Sequence edits in a minibinder against a Solirubrobacterales glutaredoxin

The target is a glutaredoxin from Solirubrobacterales, possibly one domain of it.

Target sequence: MRKVTVYSMEVCASCDQVKGMLNARAIPYEEVILTPDSPELEELSQRSGMKTLPQVFVGSVLVGGGIETIMAASSGMLADLLVD

Starting binder sequence: NPESKSRKELDILEEIAEAIAKSEEFKKLAKDEEQYNRYVRFLKIYLYIHLPDLKEAGYTPEEIVEIMIENDLEEFKKWADSQ

Structure prediction before any mutation:
């Protein structure tokens, strides 16, 4: 199963929603907590094209933020992305 | 070969999404680069949902690109904006 990475921040309702959804589906993930306005967030945003958090990746593939990840999960796309 | 059936379908979906995203018609949907990138993310999900029907009808990836650009962009924008 491909690796899931959740880039998040400490106070973030949509981050919590995504993590809750992943937990409910028993999908393991690595969390990377970022600070707003940090160089690390800027670097992530340049490679992803997103300026907001959360940002969810399956391997090197960006799924999106909270809304996109939940829609990918409910449509079955997330499950297909996870297959090696 | 070790490549799954789902992986090949996702690769084809990515190629279709890339072709649509590069079109002038798709670029015109967005007011700025941030909205464009957001629409590209939504486009991949939209295609995942709708691609099975187009493949059942027998369309090639190239034909699917043309159909989406010519007929479906306004519906896509409406759907994406409602999310």
């Amino acid at each position: 199963m491909r690796k899931v990475t959740v880039y998040s921040m400490e106070v973030c309702a949509s981050c919590d929603q995504v993590k809750g959804m992943l937990n409910a589906r028993a999908i393991p993930y690595e969390e990377v907590i970022l600070t707003p306005d940090s160089p690390e967030l800027e670097e992530l945003s340049q490679r992803s094209g997103m300026k907001t958090l959360p940002q969810v990746f399956v391997g090197s593939v960006l799924v999106g933020g909270g809304i996109e990840t939940i829609m990918a999960a409910s449509s079955g796309m997330l499950a297909d992305l996870l297959v090696d | 070969n070790p490549e799954s059936k789902s992986r090949k379908e996702l690769d084809i979906l990515e190629e279709i999404a890339e072709a649509i995203a590069k079109s002038e018609e798709f670029k015109k949907l967005a007011k700025d680069e941030e909205q464009y990138n957001r629409y590209v993310r939504f486009l991949k999900i939209y295609l995942y949902i709708h691609l099975p029907d187009l493949k059942e009808a027998g369309y090639t990836p190239e034909e699917i690109v043309e159909i989406m650009i010519e007929n479906d962009l306004e519906e896509f924008k409406k759907w994406a904006d409602s999310q």

All structures and changes in binding described here come from computation, not experiment.

Design 1 applies E14F+E25Q to the starting binder, the first reference. Neither glutamate, in helices 1 and 2 respectively, has a steady target contact. The design is predicted to bind better and becomes the reference. F14 rests against target L81, and binder K5 gains a backbone hydrogen bond to target D80. Q25 makes no lasting contact, so the new hydrophobic pairing is the likelier cause.

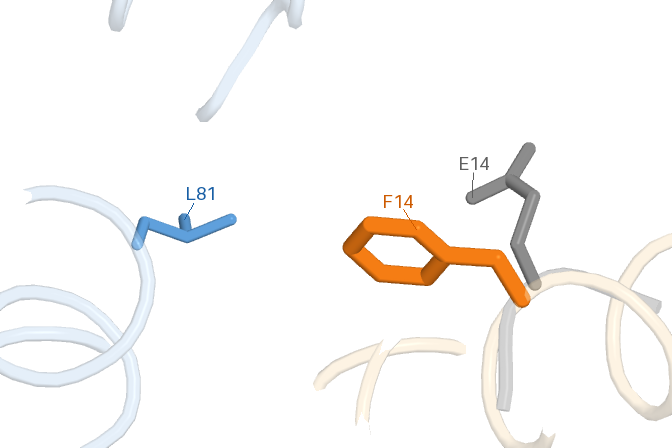
E14F beside target L81, with the old side chain gray, the new one orange and the target blue. Throughout, dashed lines are the polar contacts of just the one model drawn; some don't hold up in repeat predictions, and the text doesn't count them.

Design 2 carries K5H+F14M+E34N+Y48L. Besides the K5 and F14 contacts just described, binder E34 grazes target K51, while Y48 in helix 3 lies against target S75, G76, M77 and D80, hydrogen-bonding to D80 and the G76 backbone. Predicted binding is far worse. No reliable bound arrangement emerges. Losing the tyrosine's ring and hydroxyl is a plausible cause, though the edits are not separated.

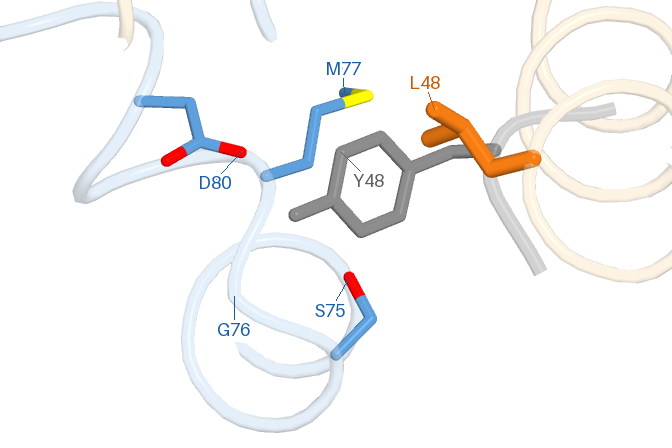
Y48L, laid onto the earlier design's pose, with target S75, G76, M77 and D80.

Design 3 changes only that tyrosine, with Y48D. It is predicted to bind much more weakly, and again the model cannot place the binder with confidence. Aspartate is probably too short to cover the same surface, and it would bring a negative charge toward target D80.

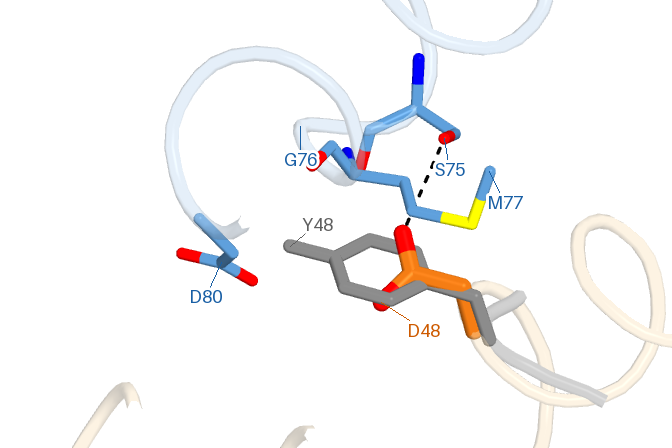
Y48D with target S75, G76, M77 and D80.

Design 4 makes I49F in helix 3, where the isoleucine only brushes target S75. It scores far below the reference. F49 presses against S75, but binder I45 loses target M77 and binder Q83 loses target M71. The larger ring may disturb how its neighbors sit.

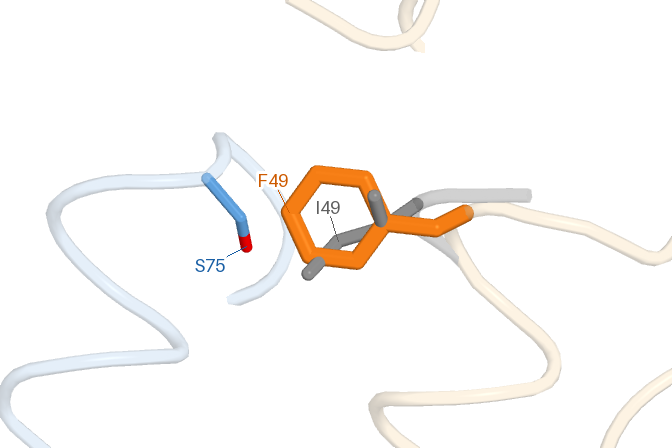
I49F with target S75.

Design 5 combines E34A+I45Y in helix 3. Binder E34 skims target K51, and I45 nestles among target E68, M71 and M77. This is a much poorer predicted binder. A34 has no steady contact. Y45 hydrogen-bonds to the target V63 backbone and meets E68, A72 and M77, but leaves M71, while binder R41 loses target L62. Despite some added contacts elsewhere, the tyrosine may be too bulky here.

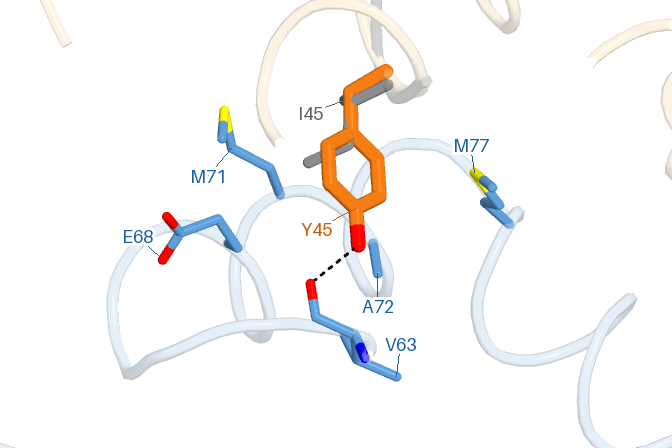
I45Y with target V63, E68, M71, A72 and M77.

Design 6 carries R41E+Q83R. Binder R41, in helix 3, lies along target M50 and L62 and forms a salt bridge with E68, while the terminal Q83 touches target M71. The pair is predicted to bind far worse. R83 still meets M71, and E41 contacts L62 and E68 but not M50. Replacing a salt bridge with two adjacent negative charges is the likely problem.

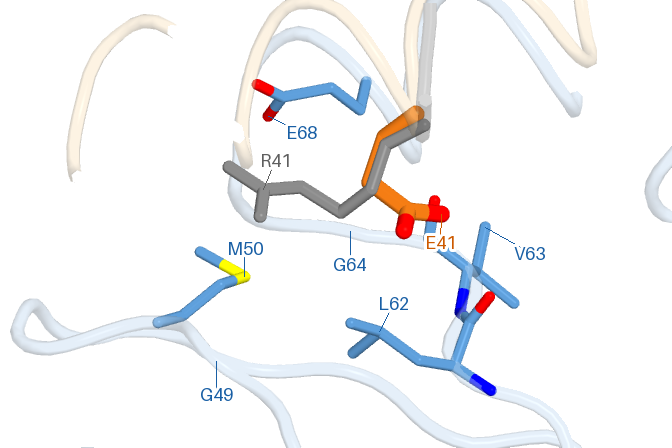
R41E with target G49, M50, L62, V63, G64 and E68.

Design 7 makes S4D in the binder's N-terminal loop, where serine lightly touches target D80. It scores about level with the reference, which is retained. D4 has no stable contact, binder K5 loses its hydrogen bond to D80, and binder E3 reaches target V83. These changes may be minor or may cancel.

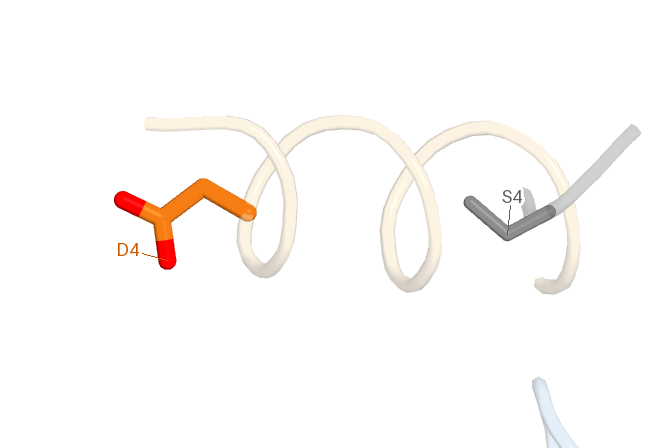
S4D, with the old binder laid onto the new pose and no target residue near enough to draw.

Design 8 makes K5M, at the loop residue whose backbone hydrogen-bonds to target D80. It is predicted to bind more tightly and becomes the reference. The backbone bond persists, binder R7 settles against target R2, and binder F14 reaches target V61. The methionine side chain gains no contact itself, so any explanation is indirect, perhaps a better-positioned loop and helix 1.

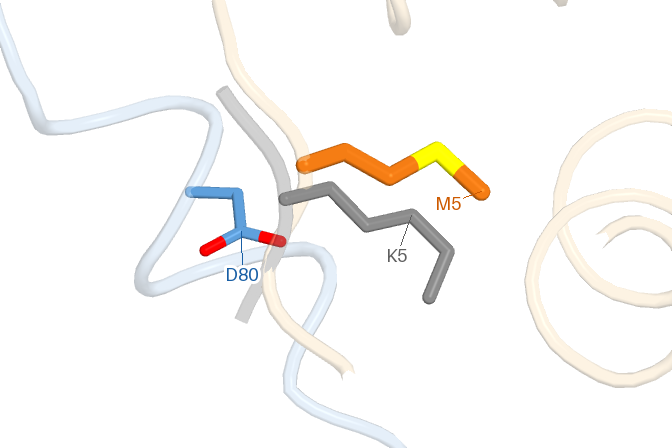
K5M with target D80.

Design 9 carries M5Y+F14E+Y59F+W79F. Binder M5 holds the backbone bond to target D80, F14 now covers target V61, M77 and L81, Y59 has no steady contact, and W79 in helix 4 leans on target M71. The design scores far below the reference. Y5 keeps the bond and also lies against D80, F79 retains M71, and F59 remains unengaged. E14 loses the whole hydrophobic patch, the most evident cost, and binder N37 no longer rests against target G49.

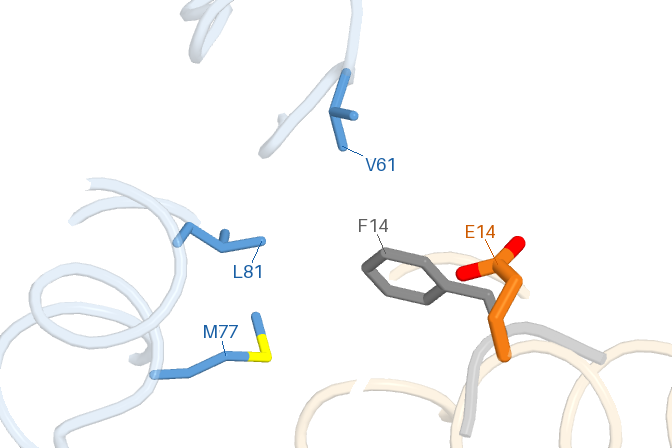
F14E with target V61, M77 and L81.

Design 10 pairs Y48M+Q83N, replacing the binder tyrosine that spans target S75, G76, M77 and D80 and the glutamine beside target M71. It is a far poorer predicted binder. N83 keeps M71, but M48 touches only M77 and makes neither hydrogen bond. Together with the leucine and aspartate variants, this suggests that position 48 needs a ring, a hydroxyl or both.

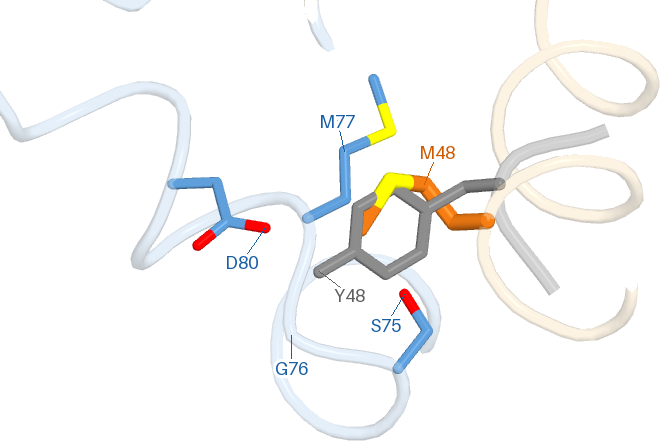
Y48M with target S75, G76, M77 and D80.

Design 11 carries E3H+E34D+Q35T+R38S. In the reference, binder E3, E34 and R38 make only glancing contact with target D80, T52 and E68, respectively, and Q35 has no steady partner. The design is a better predicted binder and becomes the reference. D34 lies against target K51 and forms a salt bridge with it, while H3, T35 and S38 engage no more than their predecessors. Binder F14 loses target V61. The shorter acid may be better placed for the lysine, although no design isolates it.

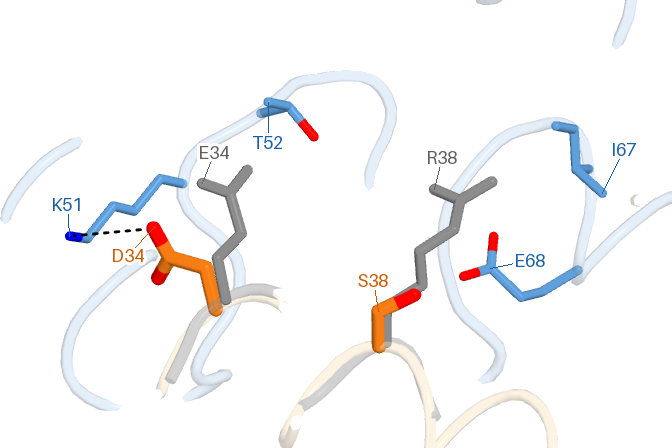
E34D and R38S with target K51, T52, I67 and E68.

Design 12 combines R41M+I45L. Binder R41 contacts target M50, L62 and E68, salt-bridging to the last, and I45 contacts target E68 and M71. It is predicted to bind much more weakly. M41 meets M50, G64 and E68 without a salt bridge, and L45 adds A72 and M77. The broader hydrophobic contact apparently does not compensate for the lost charge pair, though the leucine's shape could also contribute.

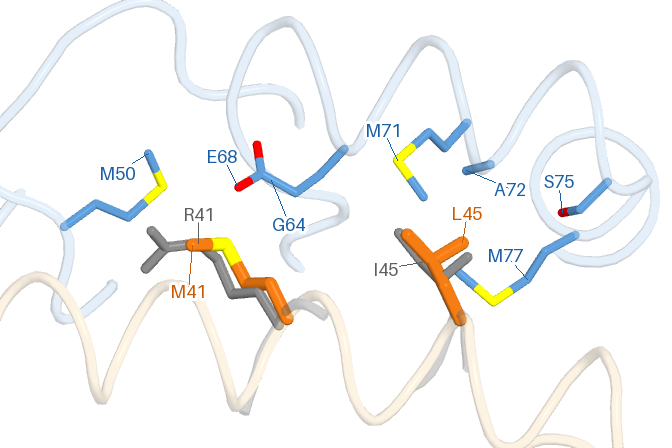
R41M and I45L with target M50, G64, E68, M71, A72, S75 and M77.

Design 13 carries R7K+D34S+R41F+K44R. Binder R7 lies against the like-charged target R2 and hydrogen-bonds to the V83 backbone. D34 and R41 make the salt bridges, and K44 grazes target M77. The design scores below the reference. K7 loses the hydrogen bond but stays near R2, and S34 disengages. F41 spreads across target M50, L62, V63, G64 and E68, while R44 meets M77 and bonds to the L62 backbone. Binder E33 takes over the salt bridge to target K51, and S38 hydrogen-bonds to E68. These gains may only partly offset the losses.

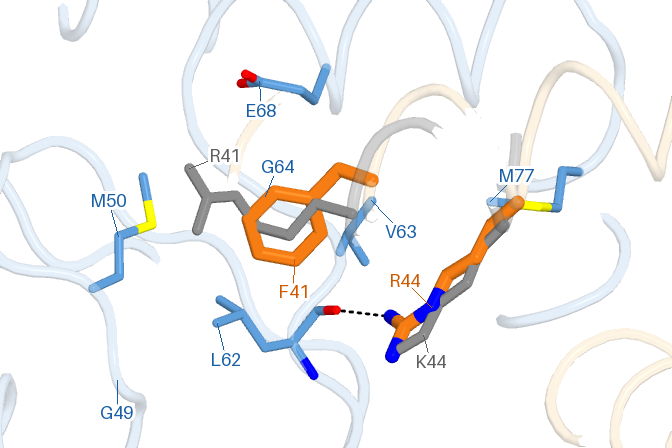
R41F and K44R with target G49, M50, L62, V63, G64, E68 and M77.

Design 14 pairs R41F+K44I, replacing the binder arginine that bridges to target E68 and the lysine at the edge of target M77. Predicted binding is far worse. F41 covers the same surface as in design 13, and I44 rests on M77, which binder F14 loses. The bridge from binder D34 to target K51 also disappears. Having neither salt bridge, and no replacement, may explain the larger drop.

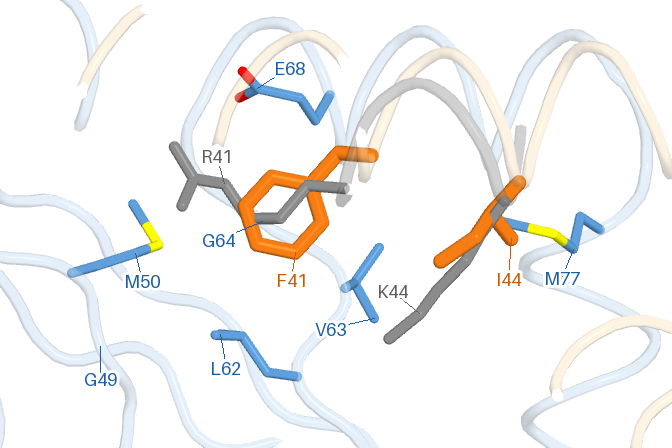
R41F and K44I with target G49, M50, L62, V63, G64, E68 and M77.

Design 15 carries F14E+E24P+S38K+F42M. Binder F14 covers target M77 and L81, E24 has no steady contact, S38 skims target E68, and F42 sits against target I67, E68 and M71. It is predicted to bind worse. E14 and P24 make no lasting contact, K38 hardly engages E68, and M42 keeps only M71. Losing both aromatic rings probably matters, and proline may also strain helix 2.

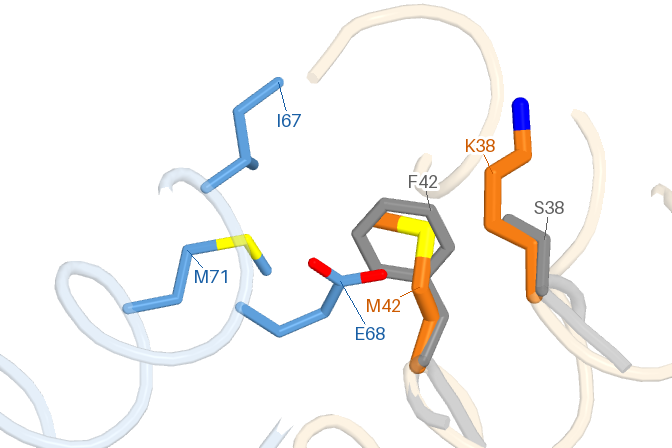
F42M and S38K with target I67, E68 and M71.

Design 16 carries N1H+R7K+R41N+Q83L. Binder N1 brushes target S75, G76 and D80, R7 engages target R2 and V83, R41 spans target M50, L62 and E68, and Q83 touches target M71. It is a poorer predicted binder. H1 disengages, K7 only grazes R2, and L83 keeps M71. N41 reaches just G64 and E68. Both salt bridges and the hydrogen bond to V83 are gone, any of which could contribute.

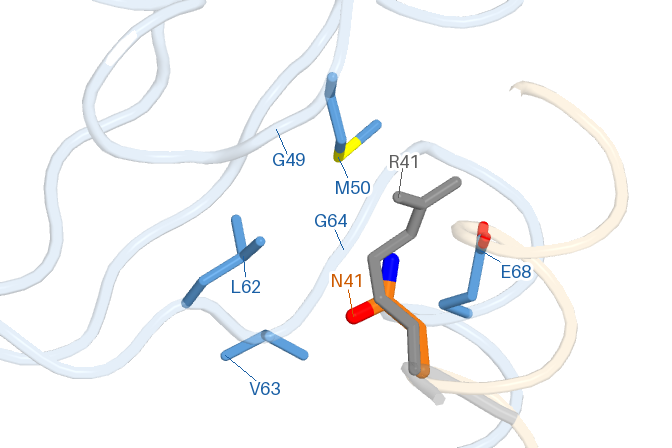
R41N with target G49, M50, L62, V63, G64 and E68.

The best overall is design 11, which accumulates E3H+K5M+E14F+E25Q+E34D+Q35T+R38S. It is predicted to bind far better than the starting binder, with a confidently modelled interface.

Final binder sequence: NPHSMSRKELDILFEIAEAIAKSEQFKKLAKDEDTYNSYVRFLKIYLYIHLPDLKEAGYTPEEIVEIMIENDLEEFKKWADSQ

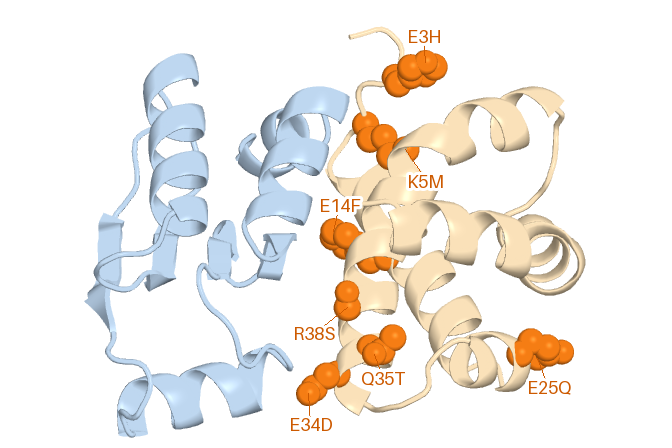
The final complex, with the target pale blue, the binder pale orange and side chains that differ from the start as orange spheres.

The predictions favor an interface centered on binder helix 3. The clearest preference is for tyrosine at 48, covering target S75 to M77 and hydrogen-bonding to G76 and D80. They also favor arginine at 41, whose long chain lies over target M50 and L62 while its charge pairs with E68, although every replacement came with other edits. The best design keeps compact isoleucines at 45 and 49, has F42 and W79 against target M71, and places a short acid at 34 opposite target K51.

Toward the binder's N-terminus, the predictions favor phenylalanine at 14 beside L10 on target L81, methionine over lysine at 5 and, more tentatively, arginine at 7 for its hydrogen bond to target V83. They disfavor acids at 14, 41 and 48, large rings at 45 and 49, and giving up the salt bridge to target E68 for extra hydrophobic contact.